# Mutations in a minibinder against a DUF2118 domain-containing protein

The target is a DUF2118 domain-containing protein.

Target sequence: MGLTAKVREYLKDITNYYKGTTCYLVSTTSVETTLTVGNINSFEKVECIDIKNFISGGLLEKELVVCNERISKCILVLNGAKVDVVEVRGYEVLLHVDEALSVREGDVLAYIVTSKGELRKFKSVRSGYVILIEEVIDKPQGYMIYLADGEYVREVK

Starting binder sequence: RRRERRRERREELIEMLEAALARSSDSPRISRRRRQLLAFLLSVAKNMDGDDFYMDEDVEEDLDELLASN

The predicted pose of the binder on its target:
Amino acid sequence: MGLTAKVREYLKDITNYYKGTTCYLVSTTSVETTLTVGNINSFEKVECIDIKNFISGGLLEKELVVCNERISKCILVLNGAKVDVVEVRGYEVLLHVDEALSVREGDVLAYIVTSKGELRKFKSVRSGYVILIEEVIDKPQGYMIYLADGEYVREVK
Amino acid sequence: RRRERRRERREELIEMLEAALARSSDSPRISRRRRQLLAFLLSVAKNMDGDDFYMDEDVEEDLDELLASN
């Protein structure tokens, strides 16, 4: 059974009453005996903000499941995914995206107000899946949006 | 002056947005995202100071669609 199928099976067996985003770290352990060679997958709930600690040199070094219960979507993000960070800042910002959503180049990520009172769309310059939205405290309503390369993403719910 | 005319236009926009937002609470067809956008635009219109309030043309198009469909 492949990893995507194992994740889907795991998610069927859990009940999540939380109305936000829940993140899981997927670990794979190889088991070798005289009779069999195989893999065991384990799922550990982690704080979604900790995902950024698994990114080194713009590449994701762990396998993750990101479930956004606000929109009833879950994605599996495979080890090795390129992760681009898009920073949206303004005097005020309204996000148009959420975790686990796919975006395409040109899609609106947010509406922003500049300090000069200009209301603008902020559009994505690349395609990918949103795996983390981090609030930036040094400006009100600023965000860092983490986009994972879609080739490494599997929709699991 | 021109400042007074801009203030009057802003007040008209606020009235249209308030009406659209009120209508959205009665309609199951208006998405959460559209309602959030209406509320955001209303907040910006009410709270932006000065003569420099400006909306990019493509945002104006979104607003026009929002108000027409609402």

All structures and binding outcomes here are computed predictions, not measurements.

(1) Gln36→Glu changes a residue in the binder's second helix that only grazes target Leu94. Per the model, binding moves neither up nor down relative to the starting design, which is kept. Glu36 makes the same marginal contact, suggesting that its charge finds no partner in this pose.

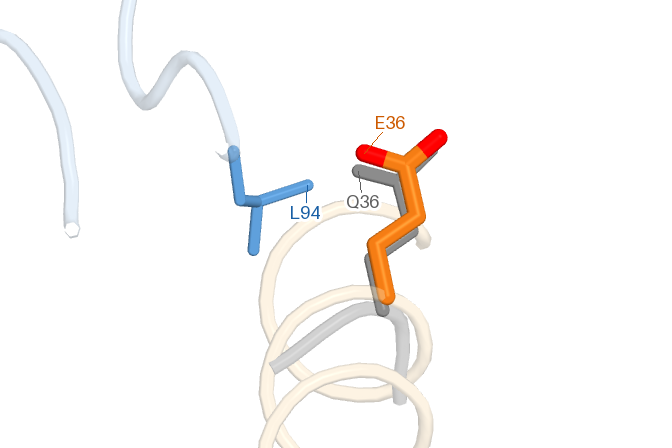
Gln36→Glu near target Leu94, with the old side chain in gray, the new one in orange and target residues in blue. Each close-up shows one of several predicted models, with close polar atoms joined by dashes; the description keeps to bonds found in a majority of the models.

(2) Gln36→Trp is paired with Asp52→Trp in the loop after the second helix. Gln36 grazes target Leu94, and Asp52 lightly brushes target Lys116 and Gly117. These mutations are predicted to weaken binding and are dropped. The mutant cannot be placed reliably on the target, so its contacts offer no explanation, although the bulky indole rings may be hard to accommodate together.

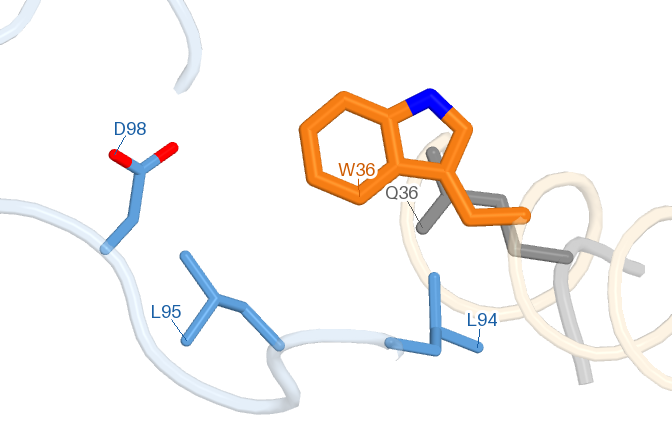
Gln36→Trp with target Leu94, Leu95 and Asp98.

(3) Phe53→Leu and Asp56→Leu both alter the binder's loop. Phe53 scarcely reaches target Gly117, while Asp56 forms a backbone hydrogen bond with target Leu119 and a salt bridge with target Arg120. For this binder, the pair is expected to hinder binding, and neither mutation is kept. The pose is uncertain. Leucine may suit the polar surroundings of position 56 poorly, or Phe53 may support the loop's shape.

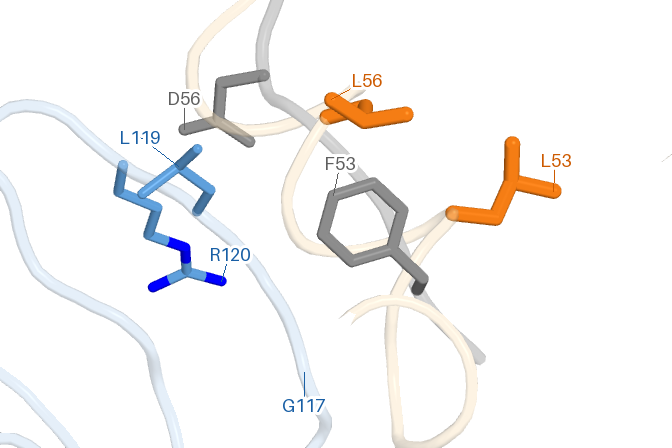
Phe53→Leu and Asp56→Leu, overlaid on the earlier pose, with target Gly117, Leu119 and Arg120.

(4) Phe40→Tyr and Phe53→Tyr each add a hydroxyl to a ring. Phe53 is peripheral, but Phe40 extends from the second helix onto the target's strands at Glu92, Val93, Leu94, Tyr111, Val113 and Leu119. Our model suggests that the mutations hinder recognition of the target, so the starting design stays. No dependable pose emerges. Burying a hydroxyl in this largely nonpolar patch could be costly, though the effect of Tyr40 is not isolated.

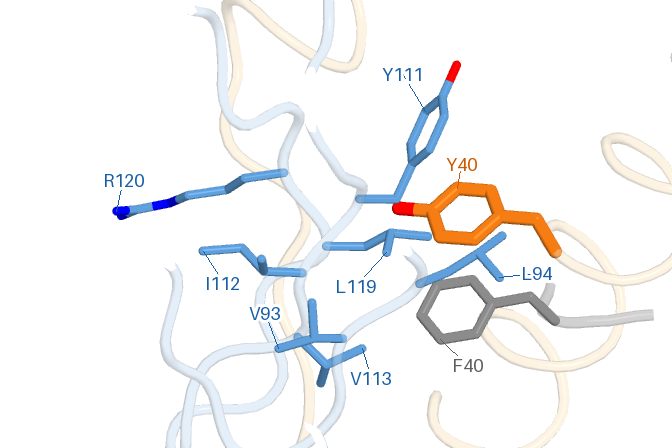
Phe40→Tyr, overlaid on the earlier pose, among target residues including Val93, Leu94, Tyr111, Val113 and Leu119.

(5) Asp52→Trp alone replaces the loop residue that brushes target Lys116 and Gly117. In the prediction, it renders the binder neither more nor less potent, and it is not kept. Trp52 has no persistent contact with the target. This tolerance suggests that the loss in mutant 2 stems from Trp36 or from the combination.

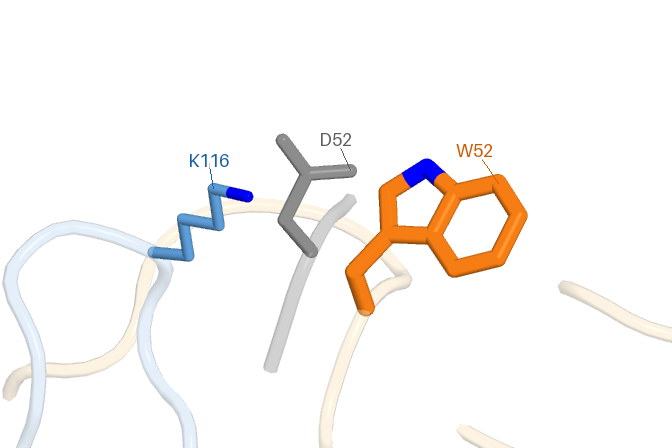
Asp52→Trp with target Lys116.

(6) Gln36→Glu, near target Leu94, is combined with Met55→Ser, at a loop residue that rests on target Leu119. Modelled binding moves downward relative to the best design so far, and the mutant is set aside. Its pose is unresolved. Because Glu36 alone is neutral, the likelier cause is Ser55, which is too short and polar to replace methionine's hydrophobic packing.

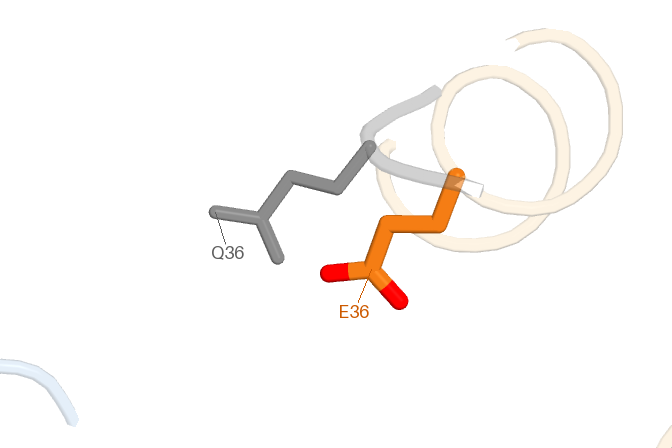
Gln36→Glu, overlaid on the earlier pose, with no target residue near enough to be drawn.

(7) Arg33→Phe replaces a second-helix residue that lies against target His96. The mutation is predicted to strengthen binding, and this mutant becomes the best design so far. Phe33 retains the His96 contact and also reaches target Val97 and Leu101. A rigid aromatic ring probably covers these nonpolar side chains better than a flexible, charged arginine does.

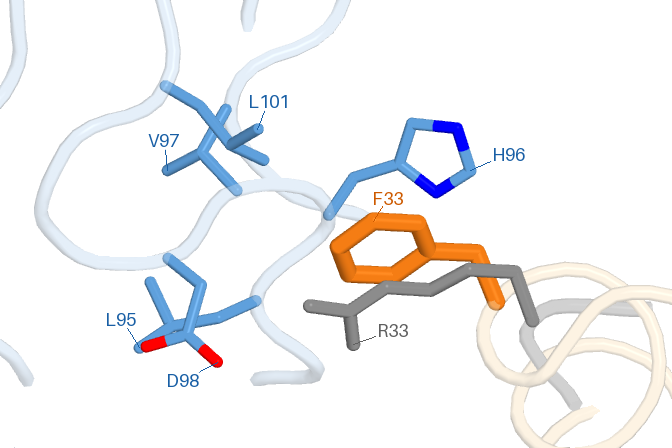
Arg33→Phe with target Leu95, His96, Val97, Asp98 and Leu101.

(8) Leu37→Ile in the second helix accompanies Val59→Ala in the third. Leu37 contacts target Leu94 and Tyr111, and Val59 contacts target Tyr111, Leu119 and Arg120. For this binder, the pair is computed to hinder binding severely and is discarded. No reliable pose is found. Isoleucine branches closer to the backbone and alanine is smaller than valine, so either could loosen the packing around target Tyr111.

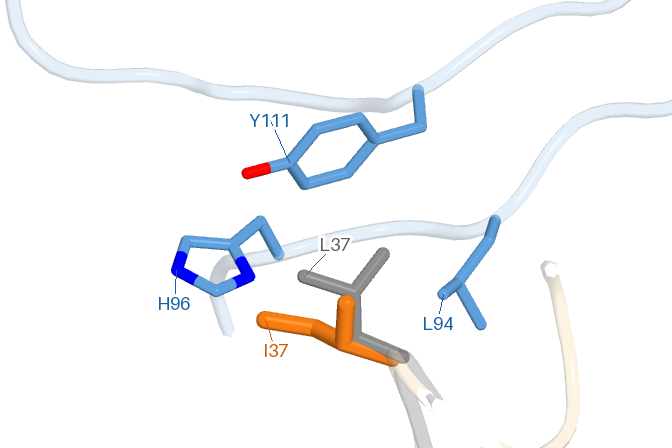
Leu37→Ile, overlaid on the earlier pose, with target Leu94, His96 and Tyr111.

(9) Gln36→Glu is now joined by Ser43→Ala, also in the second helix. Gln36 grazes target Leu94, and Ser43 has no consistent partner on the target. Our model suggests that the pair enhances recognition, and both mutations are carried forward. Glu36 packs against target Leu11, and Ala43 against target Val7 and Tyr10. More contacts appear along this helical part of the target: binder Arg35 meets Ile14, binder Phe40 meets Val7, and binder Lys46 hydrogen-bonds to Tyr10. Small, nonpolar, helix-favoring alanine plausibly lets the helices settle together. The earlier neutrality of Glu36 also points toward Ala43, though the two may cooperate.

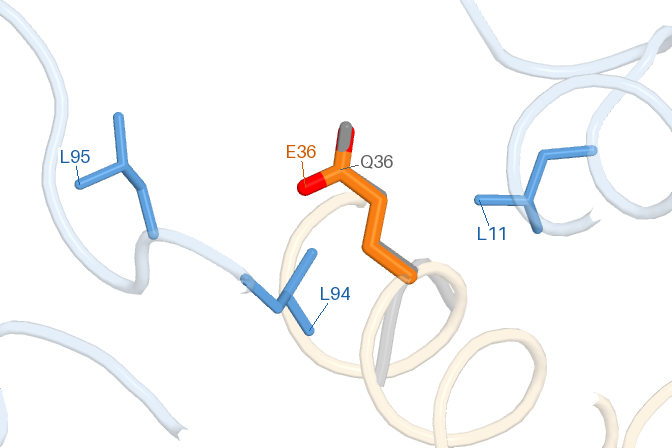
Gln36→Glu, with the previous binder overlaid on the new pose, beside target Leu11, Leu94 and Leu95.

(10) Phe40→Asn is combined with Val59→Leu. Phe40 now touches target Val7, Glu92, Leu94 and Val113, while Val59 lies against target Leu119 and Arg120. The mutations are predicted to render the binder far less potent and are not retained. With no trustworthy pose, the reason is tentative: asparagine would leave a hydrophobic site underfilled, and leucine may fit the space around position 59 poorly.

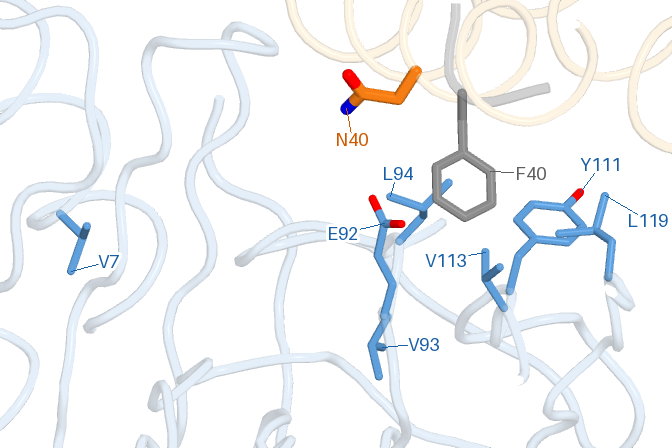
Phe40→Asn among target residues including Val7, Glu92, Leu94 and Val113.

(11) Ala39→His in the second helix comes with Asp58→Pro in the third. Ala39 just reaches target Tyr10 and Leu11, and Asp58 meets target Lys121 through packing and a backbone hydrogen bond. Per the model, binding moves sharply downward, leaving the best design so far unchanged. The mutant's placement is uncertain. Histidine may crowd the target helix, proline may distort the binder's backbone, or both may contribute.

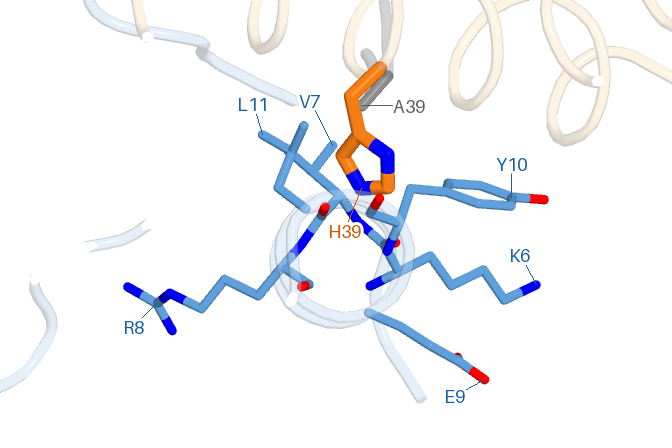
Ala39→His, overlaid on the earlier pose, with target residues Lys6 through Leu11.

(12) Arg35→Gln removes the charge from a second-helix residue resting on target Ile14. The mutation leaves predicted binding as it is, and Arg35 stays. Gln35 also rests on Ile14, so this contact probably depends on the methylene groups that both side chains offer.

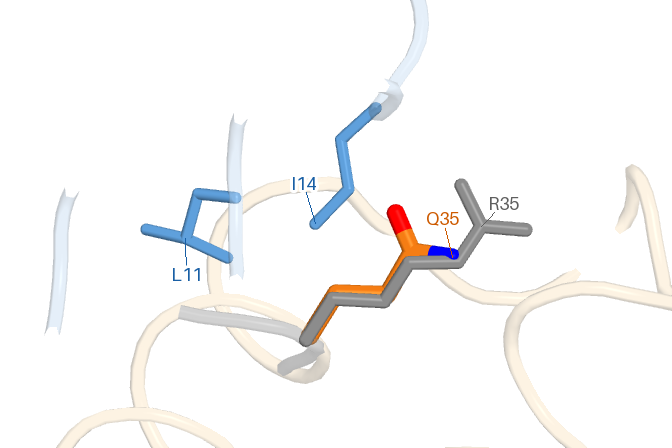
Arg35→Gln with target Leu11 and Ile14.

(13) Leu21→Ala shortens a residue in the binder's first helix that has no lasting target contact. For this binder, the mutation is modelled as binding-neutral and is not adopted. Ala21 likewise makes no stable contact. The hydrogen bond from binder Lys46 to target Tyr10 disappears, which suggests that it contributes little.

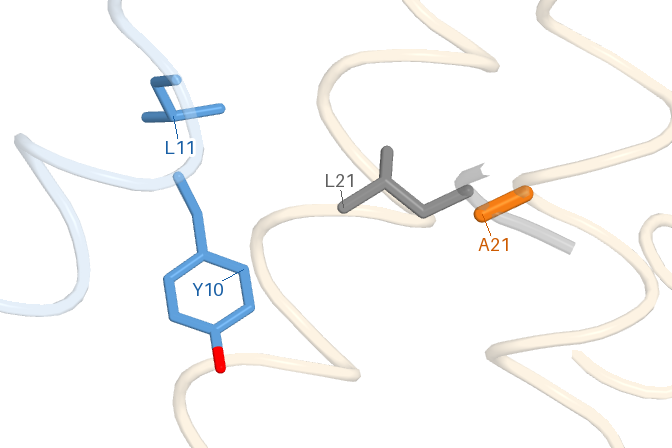
Leu21→Ala with target Tyr10 and Leu11.

(14) Tyr54→Arg is paired with Asp58→Glu. Tyr54, in the loop, pairs its backbone with target Gly117 and Leu119 and hydrogen-bonds to target Glu118, while Asp58 contacts target Lys121. Our model suggests that the mutations enhance recognition, and both enter the best design so far. Arg54 preserves the backbone pairing and forms a salt bridge with Glu118. Glu58 still packs against Lys121, without the backbone hydrogen bond, and forms a salt bridge with target Lys123. Binder Glu36 also gains contacts with target Ile14 and Leu94. Better charge matching along the target strand is a likely reason, but neither mutation can be credited alone.

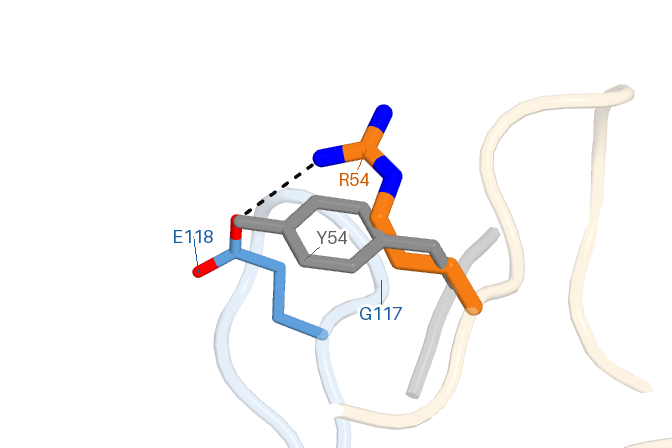
Tyr54→Arg with target Gly117 and Glu118.

(15) Arg32→Phe and Ala39→Val both alter the second helix. Arg32 forms a salt bridge with target Asp98 while lying near the like-charged target Arg70, and Ala39 skims target Tyr10, Leu11 and Ile14. The pair is expected to render the binder less potent and is dropped. Phe32 lies against Ile14 and Val39 packs against Tyr10, Leu11 and Ile14, but the salt bridge is gone and binder Met48 loses contact with target Gly117. The added packing may not repay these losses, and valine is also less favorable than alanine in a helix.

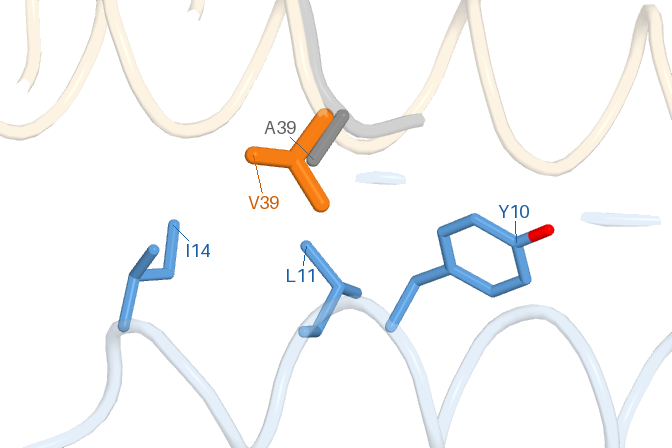
Ala39→Val with target Tyr10, Leu11 and Ile14.

(16) Leu37→Phe is combined with Asp56→Ser. Leu37 touches target Leu94 and Tyr111, while Asp56 pairs its backbone with target Leu119 and leans on target Arg120. Computed binding moves upward relative to the best design so far, and both mutations are kept. Phe37 packs against Tyr111 but not Leu94. Ser56 gives up the Arg120 contact, keeps the backbone pairing and adds a hydrogen bond to the Leu119 backbone. Aromatic packing, the added hydrogen bond or both could account for the gain.

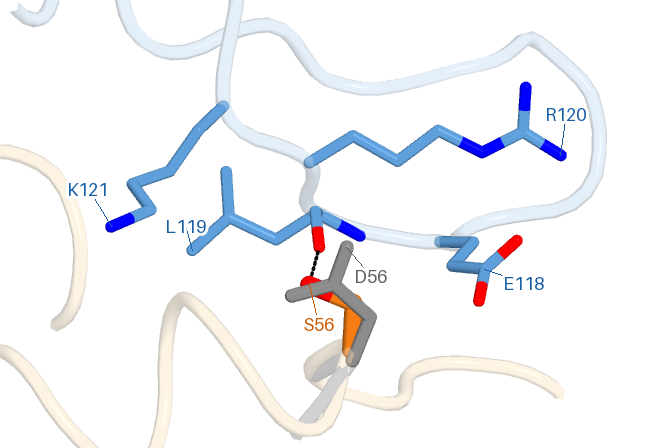
Asp56→Ser with target Glu118, Leu119, Arg120 and Lys121.

Mutant 16 is the best design overall, with a confidently modelled interface and far better predicted binding than the starting design. It carries Arg33→Phe, Gln36→Glu, Leu37→Phe, Ser43→Ala, Tyr54→Arg, Asp56→Ser and Asp58→Glu.

Final binder sequence: RRRERRRERREELIEMLEAALARSSDSPRISRFRREFLAFLLAVAKNMDGDDFRMSEEVEEDLDELLASN

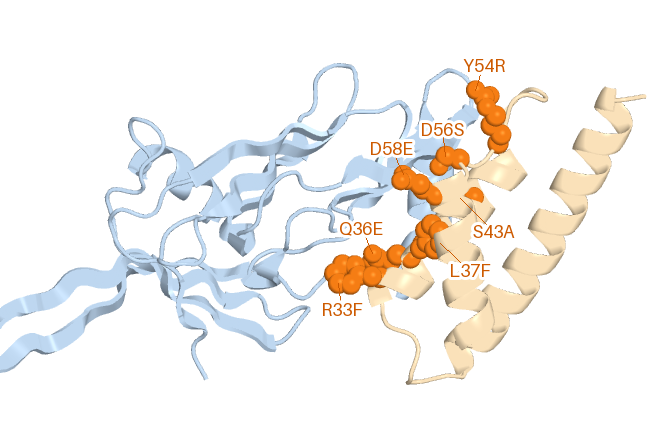
The final complex, with the target in pale blue, the binder in pale orange and side chains that differ from the start as orange spheres.

The predictions favor a binder whose second helix lays a hydrophobic face across the target's strands and the adjoining helix. Phenylalanine suits binder position 33, against target His96, Val97 and Leu101; position 37, against target Tyr111; and position 40, against target Val7, Leu94 and Val113. Of the retained mutations, only Phe33 shows a predicted gain on its own. Beside the target helix, the favored design has small alanines at positions 39 and 43, while its Glu36 packs against target Leu11 and Ile14 and hydrogen-bonds to target Thr15.

Along the target strand from Gly117 to Lys123, the predictions favor backbone pairing through binder positions 54 and 56, with a small hydrogen-bonding side chain at 56. Binder Met55 and Val59 provide nonpolar cover for target Leu119. Complementary charges complete the interface, with binder Arg32, Arg54, Glu58 and Asp62 facing target Asp98, Glu118, Lys123 and Lys121, respectively.

The changes to avoid are less certain, because each is inferred from a double mutant. The predictions disfavor designs with more polar residues at binder positions 40 or 55, larger ones at 39, phenylalanine at 32, tryptophan at 36, isoleucine at 37, leucine at 56, proline at 58, or replacements for Phe53 or Val59.